# Designing a nanobody against ribosomal protein bL25

The starting design is a nanobody modelled against the L25 domain-containing large ribosomal subunit protein bL25 from Actinomycetes. All structures and binding outcomes here are computed predictions, not measurements.

Target: MATHKLEAAARTGFGKGAARKLRRAERVPAVIYGPGIEPVHISLPGQETFLLLREPGVTFEISIDGADAVVVAPKQVQRDPITGFLEHVDLMPVKGE

Starting nanobody: QVQLQESGGGLEQPGGSLRLSCATSGVISSFLIVGWYRQAPGKQRELVATFLRKEGTAYADFVEGRFTISRDNAKNTVYLQMNGLRPEDTAVYYCHALEVNKRANSFQHYWGQGTQVTVSS

Predicted complex (target, then binder):
Amino acid sequence: MATHKLEAAARTGFGKGAARKLRRAERVPAVIYGPGIEPVHISLPGQETFLLLREPGVTFEISIDGADAVVVAPKQVQRDPITGFLEHVDLMPVKGE
Amino acid sequence: QVQLQESGGGLEQPGGSLRLSCATSGVISSFLIVGWYRQAPGKQRELVATFLRKEGTAYADFVEGRFTISRDNAKNTVYLQMNGLRPEDTAVYYCHALEVNKRANSFQHYWGQGTQVTVSS
């Protein structure tokens, strides 16, 4: 099991065109959520995230806008069925040790 | 715990102005997001305007340049200047902040109690 650093940017989620703009900038929309917490909407670097998601059991140490990092695991990944490119990533904070 | 306290709501005529204030007990520069949401009766809470830690300000499309978010870091206060008010702006306006909770490896959302804005029809 490997943990990799990713730099994320916070998102406001102002409608349907926002996701399209992210993909044009080679970023993938993501959400961090879990029991008892409200969702946190972010964007991730598309190619880096795509490559790292090939590792089984991967976790991410995510810094949002340069803030303190939170360690998360992929919960669900949505891909374009034709191209295989990432469309959206669901993430959950891992339980601390 | 961060506490958020809104003030400045009230009754206005269409085309009028109000200035909302949100006093915070936290340090504004430490938040990932701080800003304003609103909720009209029977509708879901929706984002109005916000500061993002790196991206600066963001506004919902319906604002159409009528509202301006600002802050005073020395007073730990966020403002929403509302001009050109319309009846559809009638809602409870909530201050919202988001920060990383490093100790819990998680996030913390904070909400104020809300302040009512009513624009006569």

Numbering runs sequentially along each chain, without an antibody scheme. The nanobody's CDR3 lays F107 against the target's hydrophobic I32, V40, I64 and V70, and hydrogen-bonds to target backbone through N105 and H109. CDR2 meets the target's D65 loop, while CDR1 reaches its A10 and I64.

Each round mutates the running best nanobody. Mutations are carried forward only when the prediction improves.

## Round 1

Do L32I and F107W compromise predicted binding relative to the starting design?

Result: No, they improve it and are kept. In CDR1, the binder's I32 holds target I64 and adds A67. In CDR3, the larger W107 retains the old hydrophobic contacts and extends to target I62 and V72. Either added contact surface could explain the gain.

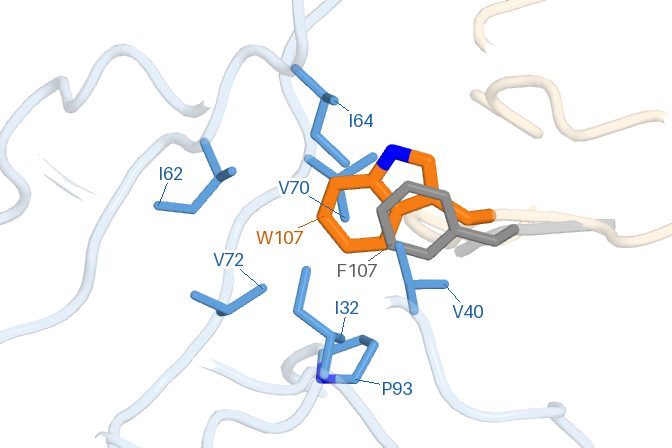
F107W among target I32, V40, I62, I64, V70 and V72, with the old side chain gray, the new one orange and the target blue. The close-ups each come from a single predicted structure, whose polar contacts are dashed; the text goes by what most predictions agree on, which may be fewer bonds.

## Round 2

How is predicted binding affected by I33M and V100T?

Result: Positively, and both join the running best. M33 touches target A10 as isoleucine did. In CDR3, threonine resembles valine in shape but carries a hydroxyl, and T100 gains a hydrogen bond to the backbone of target D68. That bond is a plausible, unisolated cause.

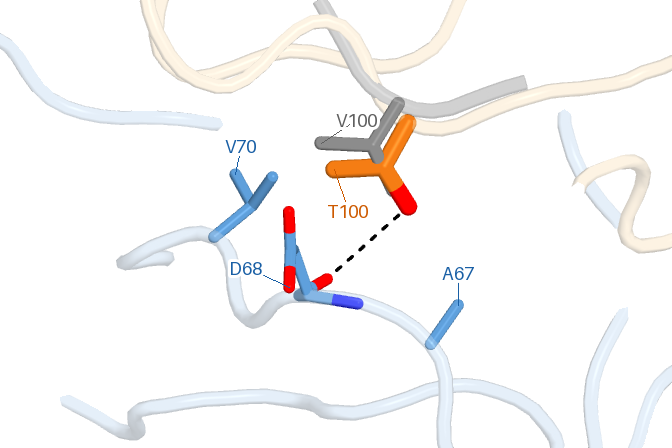
V100T beside target A67, D68 and V70.

## Round 3

Would the I32V, R53K variant be expected to bind less well than the running best?

Result: Yes, less well. The shorter V32 loses target A67. K53 keeps the positive charge but loses target G66 and the hydrogen bond to D65's backbone. The binder's T100 also loses its bond, suggesting a looser hold on this loop.

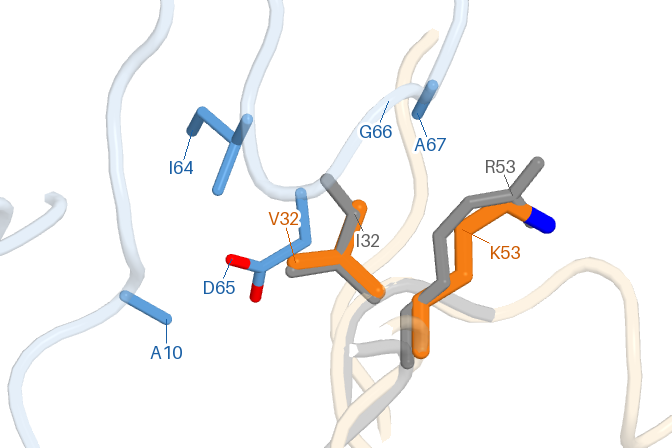
R53K and I32V near target I64, D65, G66 and A67.

## Round 4

Are L52F, L98S, N105P and S106T predicted to hurt or help binding?

Result: They hurt badly, leaving no reliable placement. Serine removes the hydrophobic side chain that met target V40, and proline constrains the backbone where N105 bonded to target V71 and V94. Either could matter, but the mutations cannot be separated.

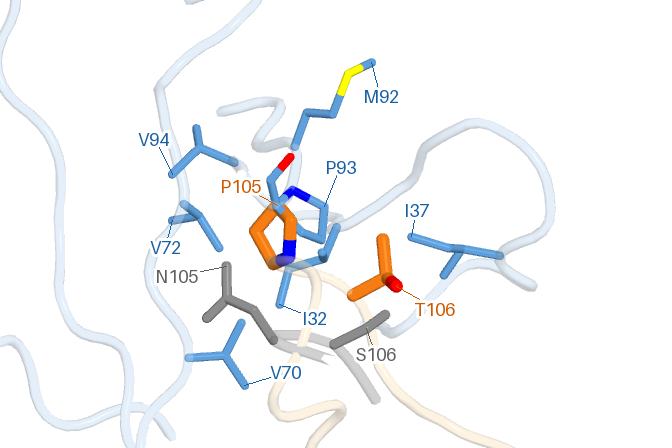
N105P and S106T, laid onto the earlier pose, near target I37, V70, P93 and V94.

## Round 5

Do S106P and H109Y compromise predicted binding?

Result: Yes, severely, and the pose becomes uncertain. S106 only grazed the target, but proline may distort CDR3. Tyrosine may be too large where H109 lay against target E38 and V40 and bonded to P39's backbone.

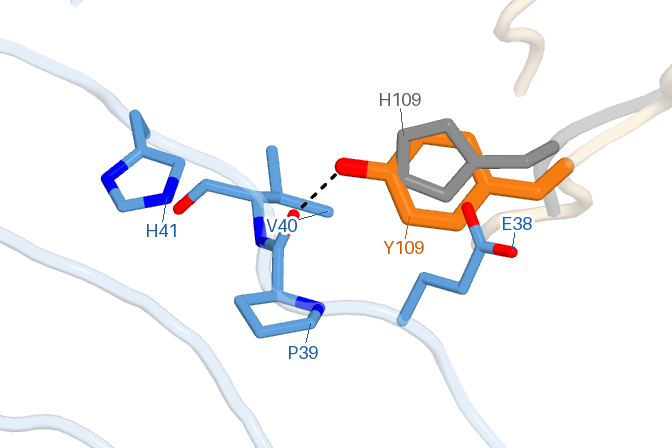
H109Y beside target E38, P39, V40 and H41.

## Round 6

How is predicted binding affected by L52I and W107V?

Result: It isn't, really, so the running best stands. I52 only brushes target T12, which leucine rested against. V107 touches target I32 and V40 but gives up I62, I64, V70 and V72. Tryptophan's reach therefore appears dispensable.

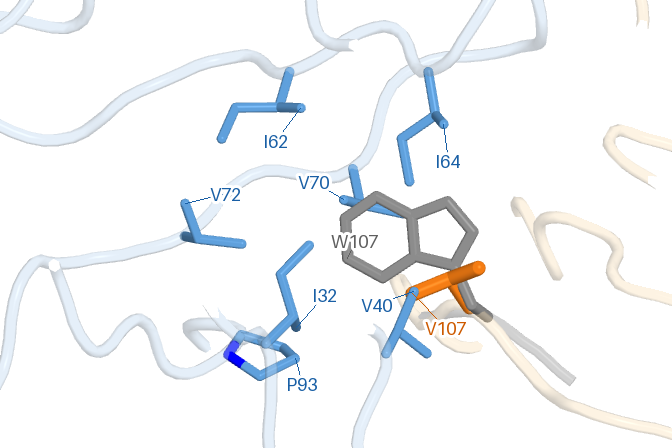
W107V among target I32, V40, I62, I64, V70 and V72.

## Round 7

Would the M33Y, R53K, L98Q, W107M variant be expected to bind less well?

Result: Yes, far less well, with no dependable pose. Polar glutamine replaces the leucine against target V40, a bulky ring replaces the methionine at target A10, and the arginine and tryptophan contacts are disturbed too. No single cause can be assigned.

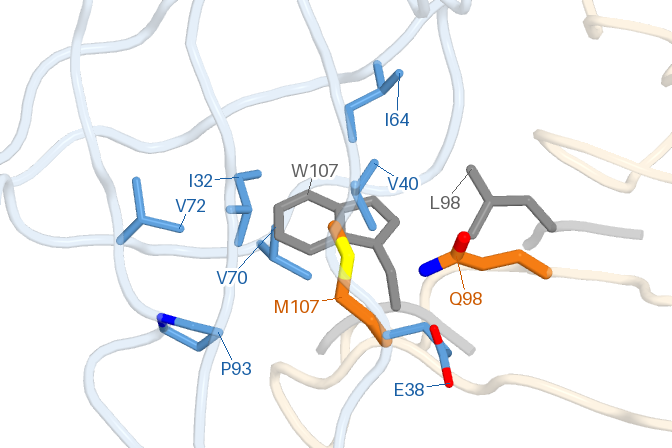
W107M and L98Q near target I32, V40, I64 and V70.

## Round 8

Are T50H and N105W predicted to hurt or help binding?

Result: They hurt. In CDR2, H50 loses threonine's faint contact with target T12. W105 leans against target K95 and G96 but gives up the backbone hydrogen bonds to V71 and V94, probably a poor trade.

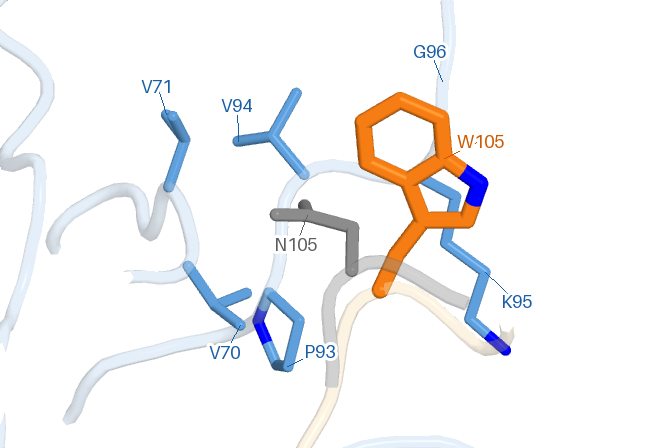
N105W near target V71, V94, K95 and G96.

## Round 9

Do A58L and L98V compromise predicted binding?

Result: Yes, greatly, and the nanobody docks differently. Its residue 58 leaves target T12 for target F50, L51 and R54, while V98 leaves target V40 and merely skims T83. Crowding at 58 or lost reach at 98 might disfavor the original pose.

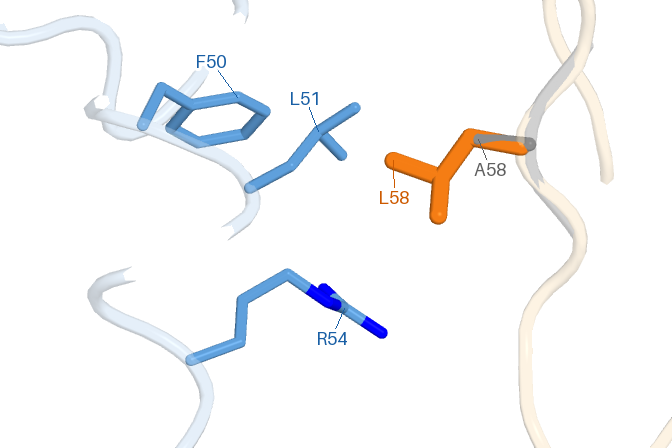
A58L beside target F50, L51 and R54, with the earlier binder laid onto the variant's pose.

## Round 10

How is predicted binding affected by L52F and H109L?

Result: Very negatively. F52 keeps target T12 and adds A10. L109 still touches target E38 but loses V40 and the hydrogen bond to P39's backbone. Leucine has no polar side-chain atoms, making it the likelier cause.

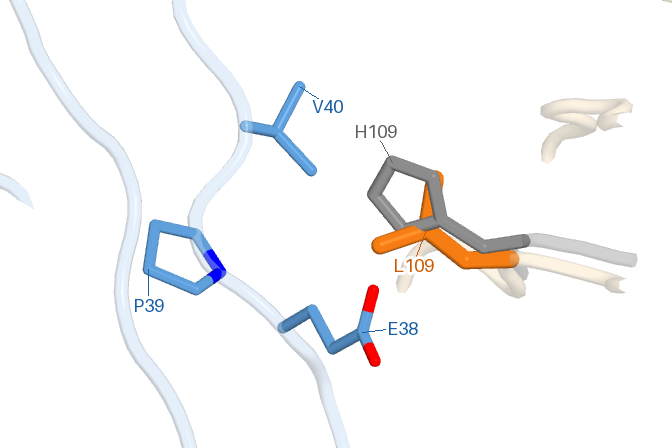
H109L beside target E38, P39 and V40.

## Round 11

Would the R53N, L98V, N105S, W107F variant be expected to bind less well?

Result: Yes, much less well, and no convincing pose emerges. Every mutation shrinks a side chain that met the target, at its D65 loop, V40, V71 or the hydrophobic patch around I64. The losses may accumulate.

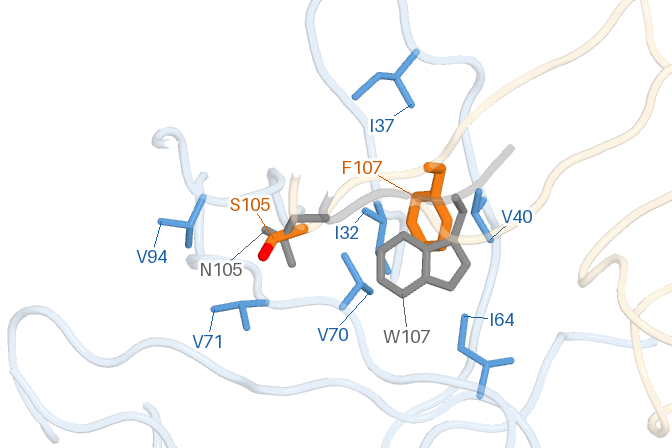
W107F and N105S near target V40, I64, V70, V71 and V94.

## Round 12

Are L98N and S106T predicted to hurt or help binding?

Result: They hurt greatly, and the model cannot place the nanobody reliably. S106T is a modest change at a marginal contact. L98N puts a polar amide where leucine met the target's nonpolar V40, so it is the stronger suspect.

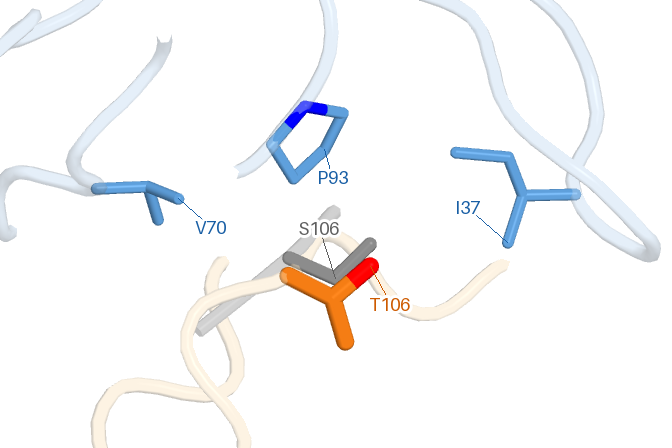
S106T near target I37, V70 and P93.

## Round 13

Do L52I, E55Q, S106L and W107V compromise predicted binding?

Result: No, they improve it, and all four are kept. L52I and W107V were neutral together in round 6, which points to the other pair. E55 had no steady contact, perhaps repelled by target D65, whereas neutral Q55 hydrogen-bonds to D65 and to A10's backbone. L106 settles against the target's nonpolar I37 and P93, which serine only grazed. V107 now meets target V40, I64 and V70.

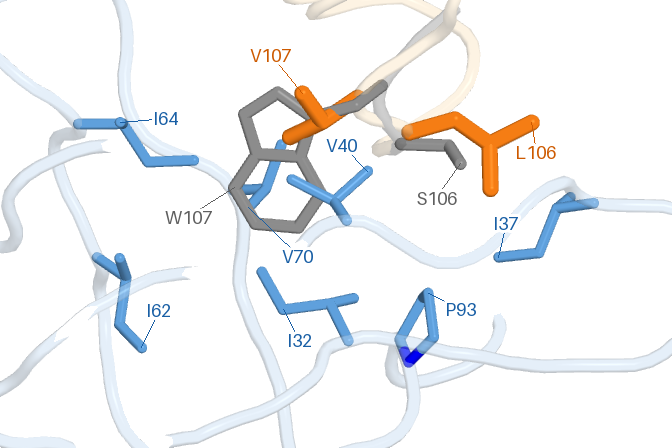
W107V and S106L near target I37, V40, I64, V70 and P93.

## Round 14

How is predicted binding affected by M33I, Q55G, L106R and V107F?

Result: Negatively. G55 loses glutamine's hydrogen bonds, R106 loses target P93, and I33 scarcely reaches target A10. F107 adds target I32 and I62 while losing V40, which apparently does not compensate.

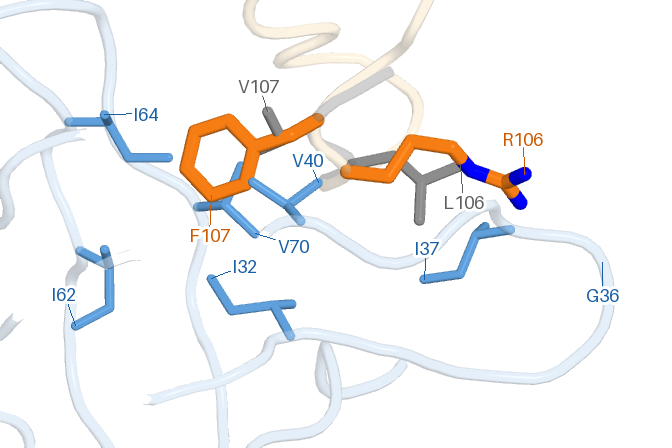
V107F and L106R near target I32, I37, I62, I64 and V70.

## Round 15

Would the L98F, T100V variant be expected to bind less well?

Result: Yes, less well. F98 still meets target V40, but V100 loses the hydrogen bond to target D68. The binder's L106 also slips off target I37 and P93, so the larger ring may be shifting CDR3.

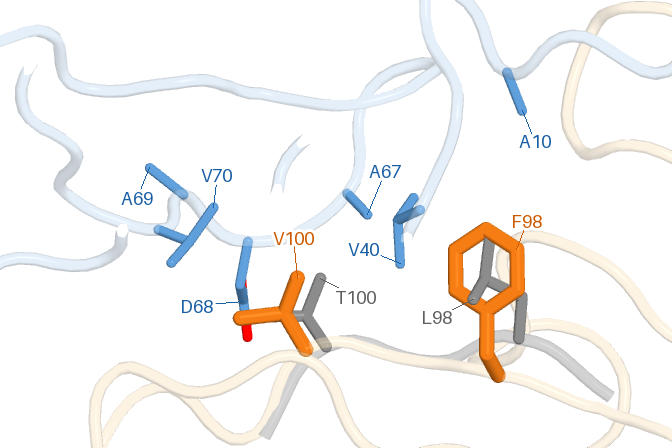
T100V and L98F near target V40, A67, D68 and V70.

## Round 16

Are N105D and V107I predicted to hurt or help binding?

Result: They hurt. I107 keeps valine's contacts, whereas D105 loses the bonds to target V71 and V94. Unlike asparagine, aspartate's charged side chain cannot donate a hydrogen bond to a backbone carbonyl, which may explain the decline.

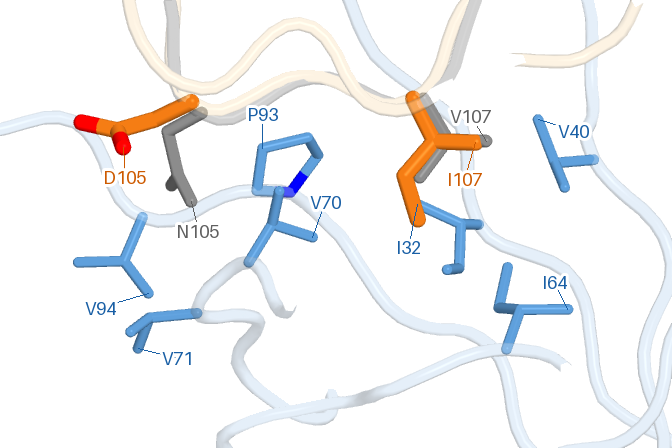
V107I and N105D near target V40, I64, V70, V71 and V94.

## Round 17

Do R53Y and T100R compromise predicted binding?

Result: Yes, severely, with no trustworthy pose. Tyrosine removes the positive charge beside target D65. Arginine might seem suited to target D68, but T100 bonded to that residue's backbone, and a long side chain may not fit.

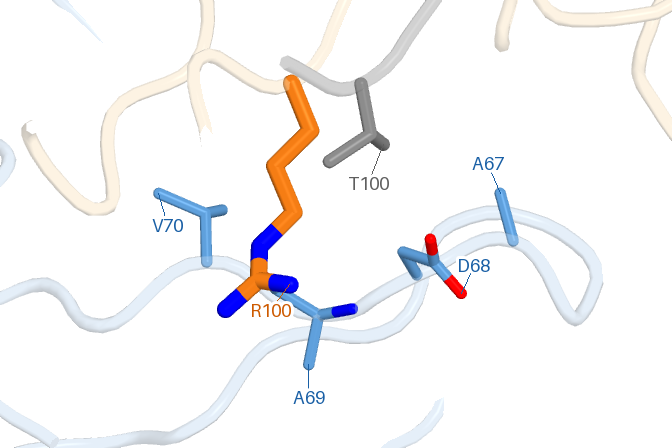
T100R beside target A67, D68, A69 and V70.

## Round 18

How is predicted binding affected by Q55D and L98I?

Result: Very negatively. D55 loses target A10 and D65, consistent with repulsion between aspartates. I98 loses target V40 despite being leucine's isomer, suggesting that shape matters as well as hydrophobicity.

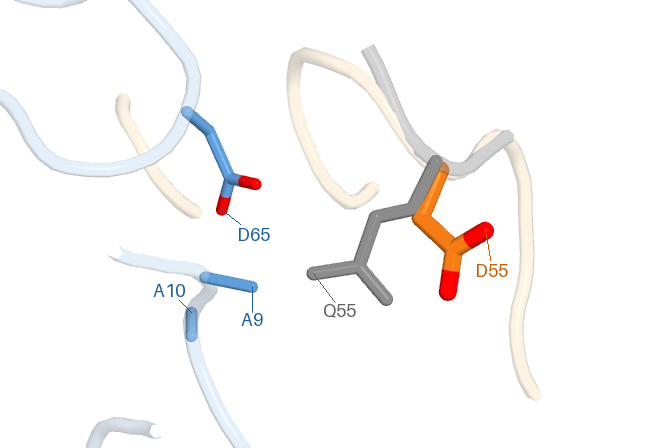
Q55D near target A9, A10 and D65.

## Round 19

Would the I52F, L106V variant be expected to bind less well?

Result: No, about as well, so the running best stands. F52 makes fuller contact with target A10 and T12, while the shorter V106 keeps target I37 but loses P93. The effects may offset each other. Tolerance of F52 here strengthens the case against H109L in round 10.

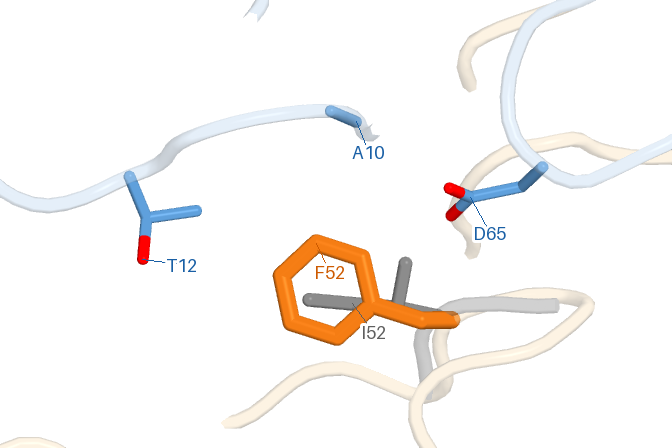
I52F near target A10, T12 and D65.

## The final design

The best design comes from round 13 and carries L32I, I33M, L52I, E55Q, V100T, S106L and F107V relative to the start. It is predicted to bind far better than the starting nanobody, with a confidently modelled interface.

Final nanobody: QVQLQESGGGLEQPGGSLRLSCATSGVISSFIMVGWYRQAPGKQRELVATFIRKQGTAYADFVEGRFTISRDNAKNTVYLQMNGLRPEDTAVYYCHALETNKRANLVQHYWGQGTQVTVSS

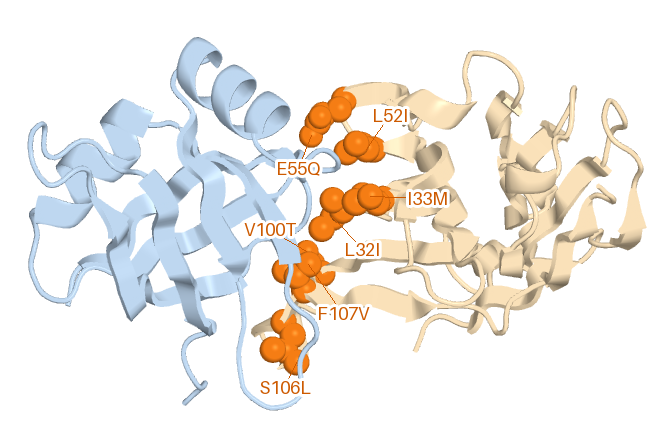
The final complex, with the target pale blue, the binder pale orange and side chains that differ from the start as orange spheres.

## What this target wants from a binder

The predictions favor a CDR3 that combines hydrophobic contact with hydrogen bonds to the target's backbone. Leucine suits binder position 98, against target V40, and every variant replacing it fared worse, although always alongside other mutations. Position 107 favors a hydrophobic residue facing target V40, I64 and V70, and valine is large enough. Leucine at 106 covers target I37 and P93. Around these, the binder's T100, N105 and H109 supply bonds to the backbone of target D68, V71, V94 and P39.

In CDR2, the predictions favor arginine at 53 along the target's D65 loop and a neutral amide at 55, bridging target A10 and D65. Position 52 tolerates several hydrophobic side chains. In CDR1, isoleucine at 32 covers target I64 and A67, and methionine at 33 meets A10.

The modelled outcomes argue against acidic residues at binder positions 55 and 105, proline at 105 or 106, polar or beta-branched residues at 98, and giving up backbone hydrogen bonds for bulk. Since mutations always came in groups, each preference remains an inference.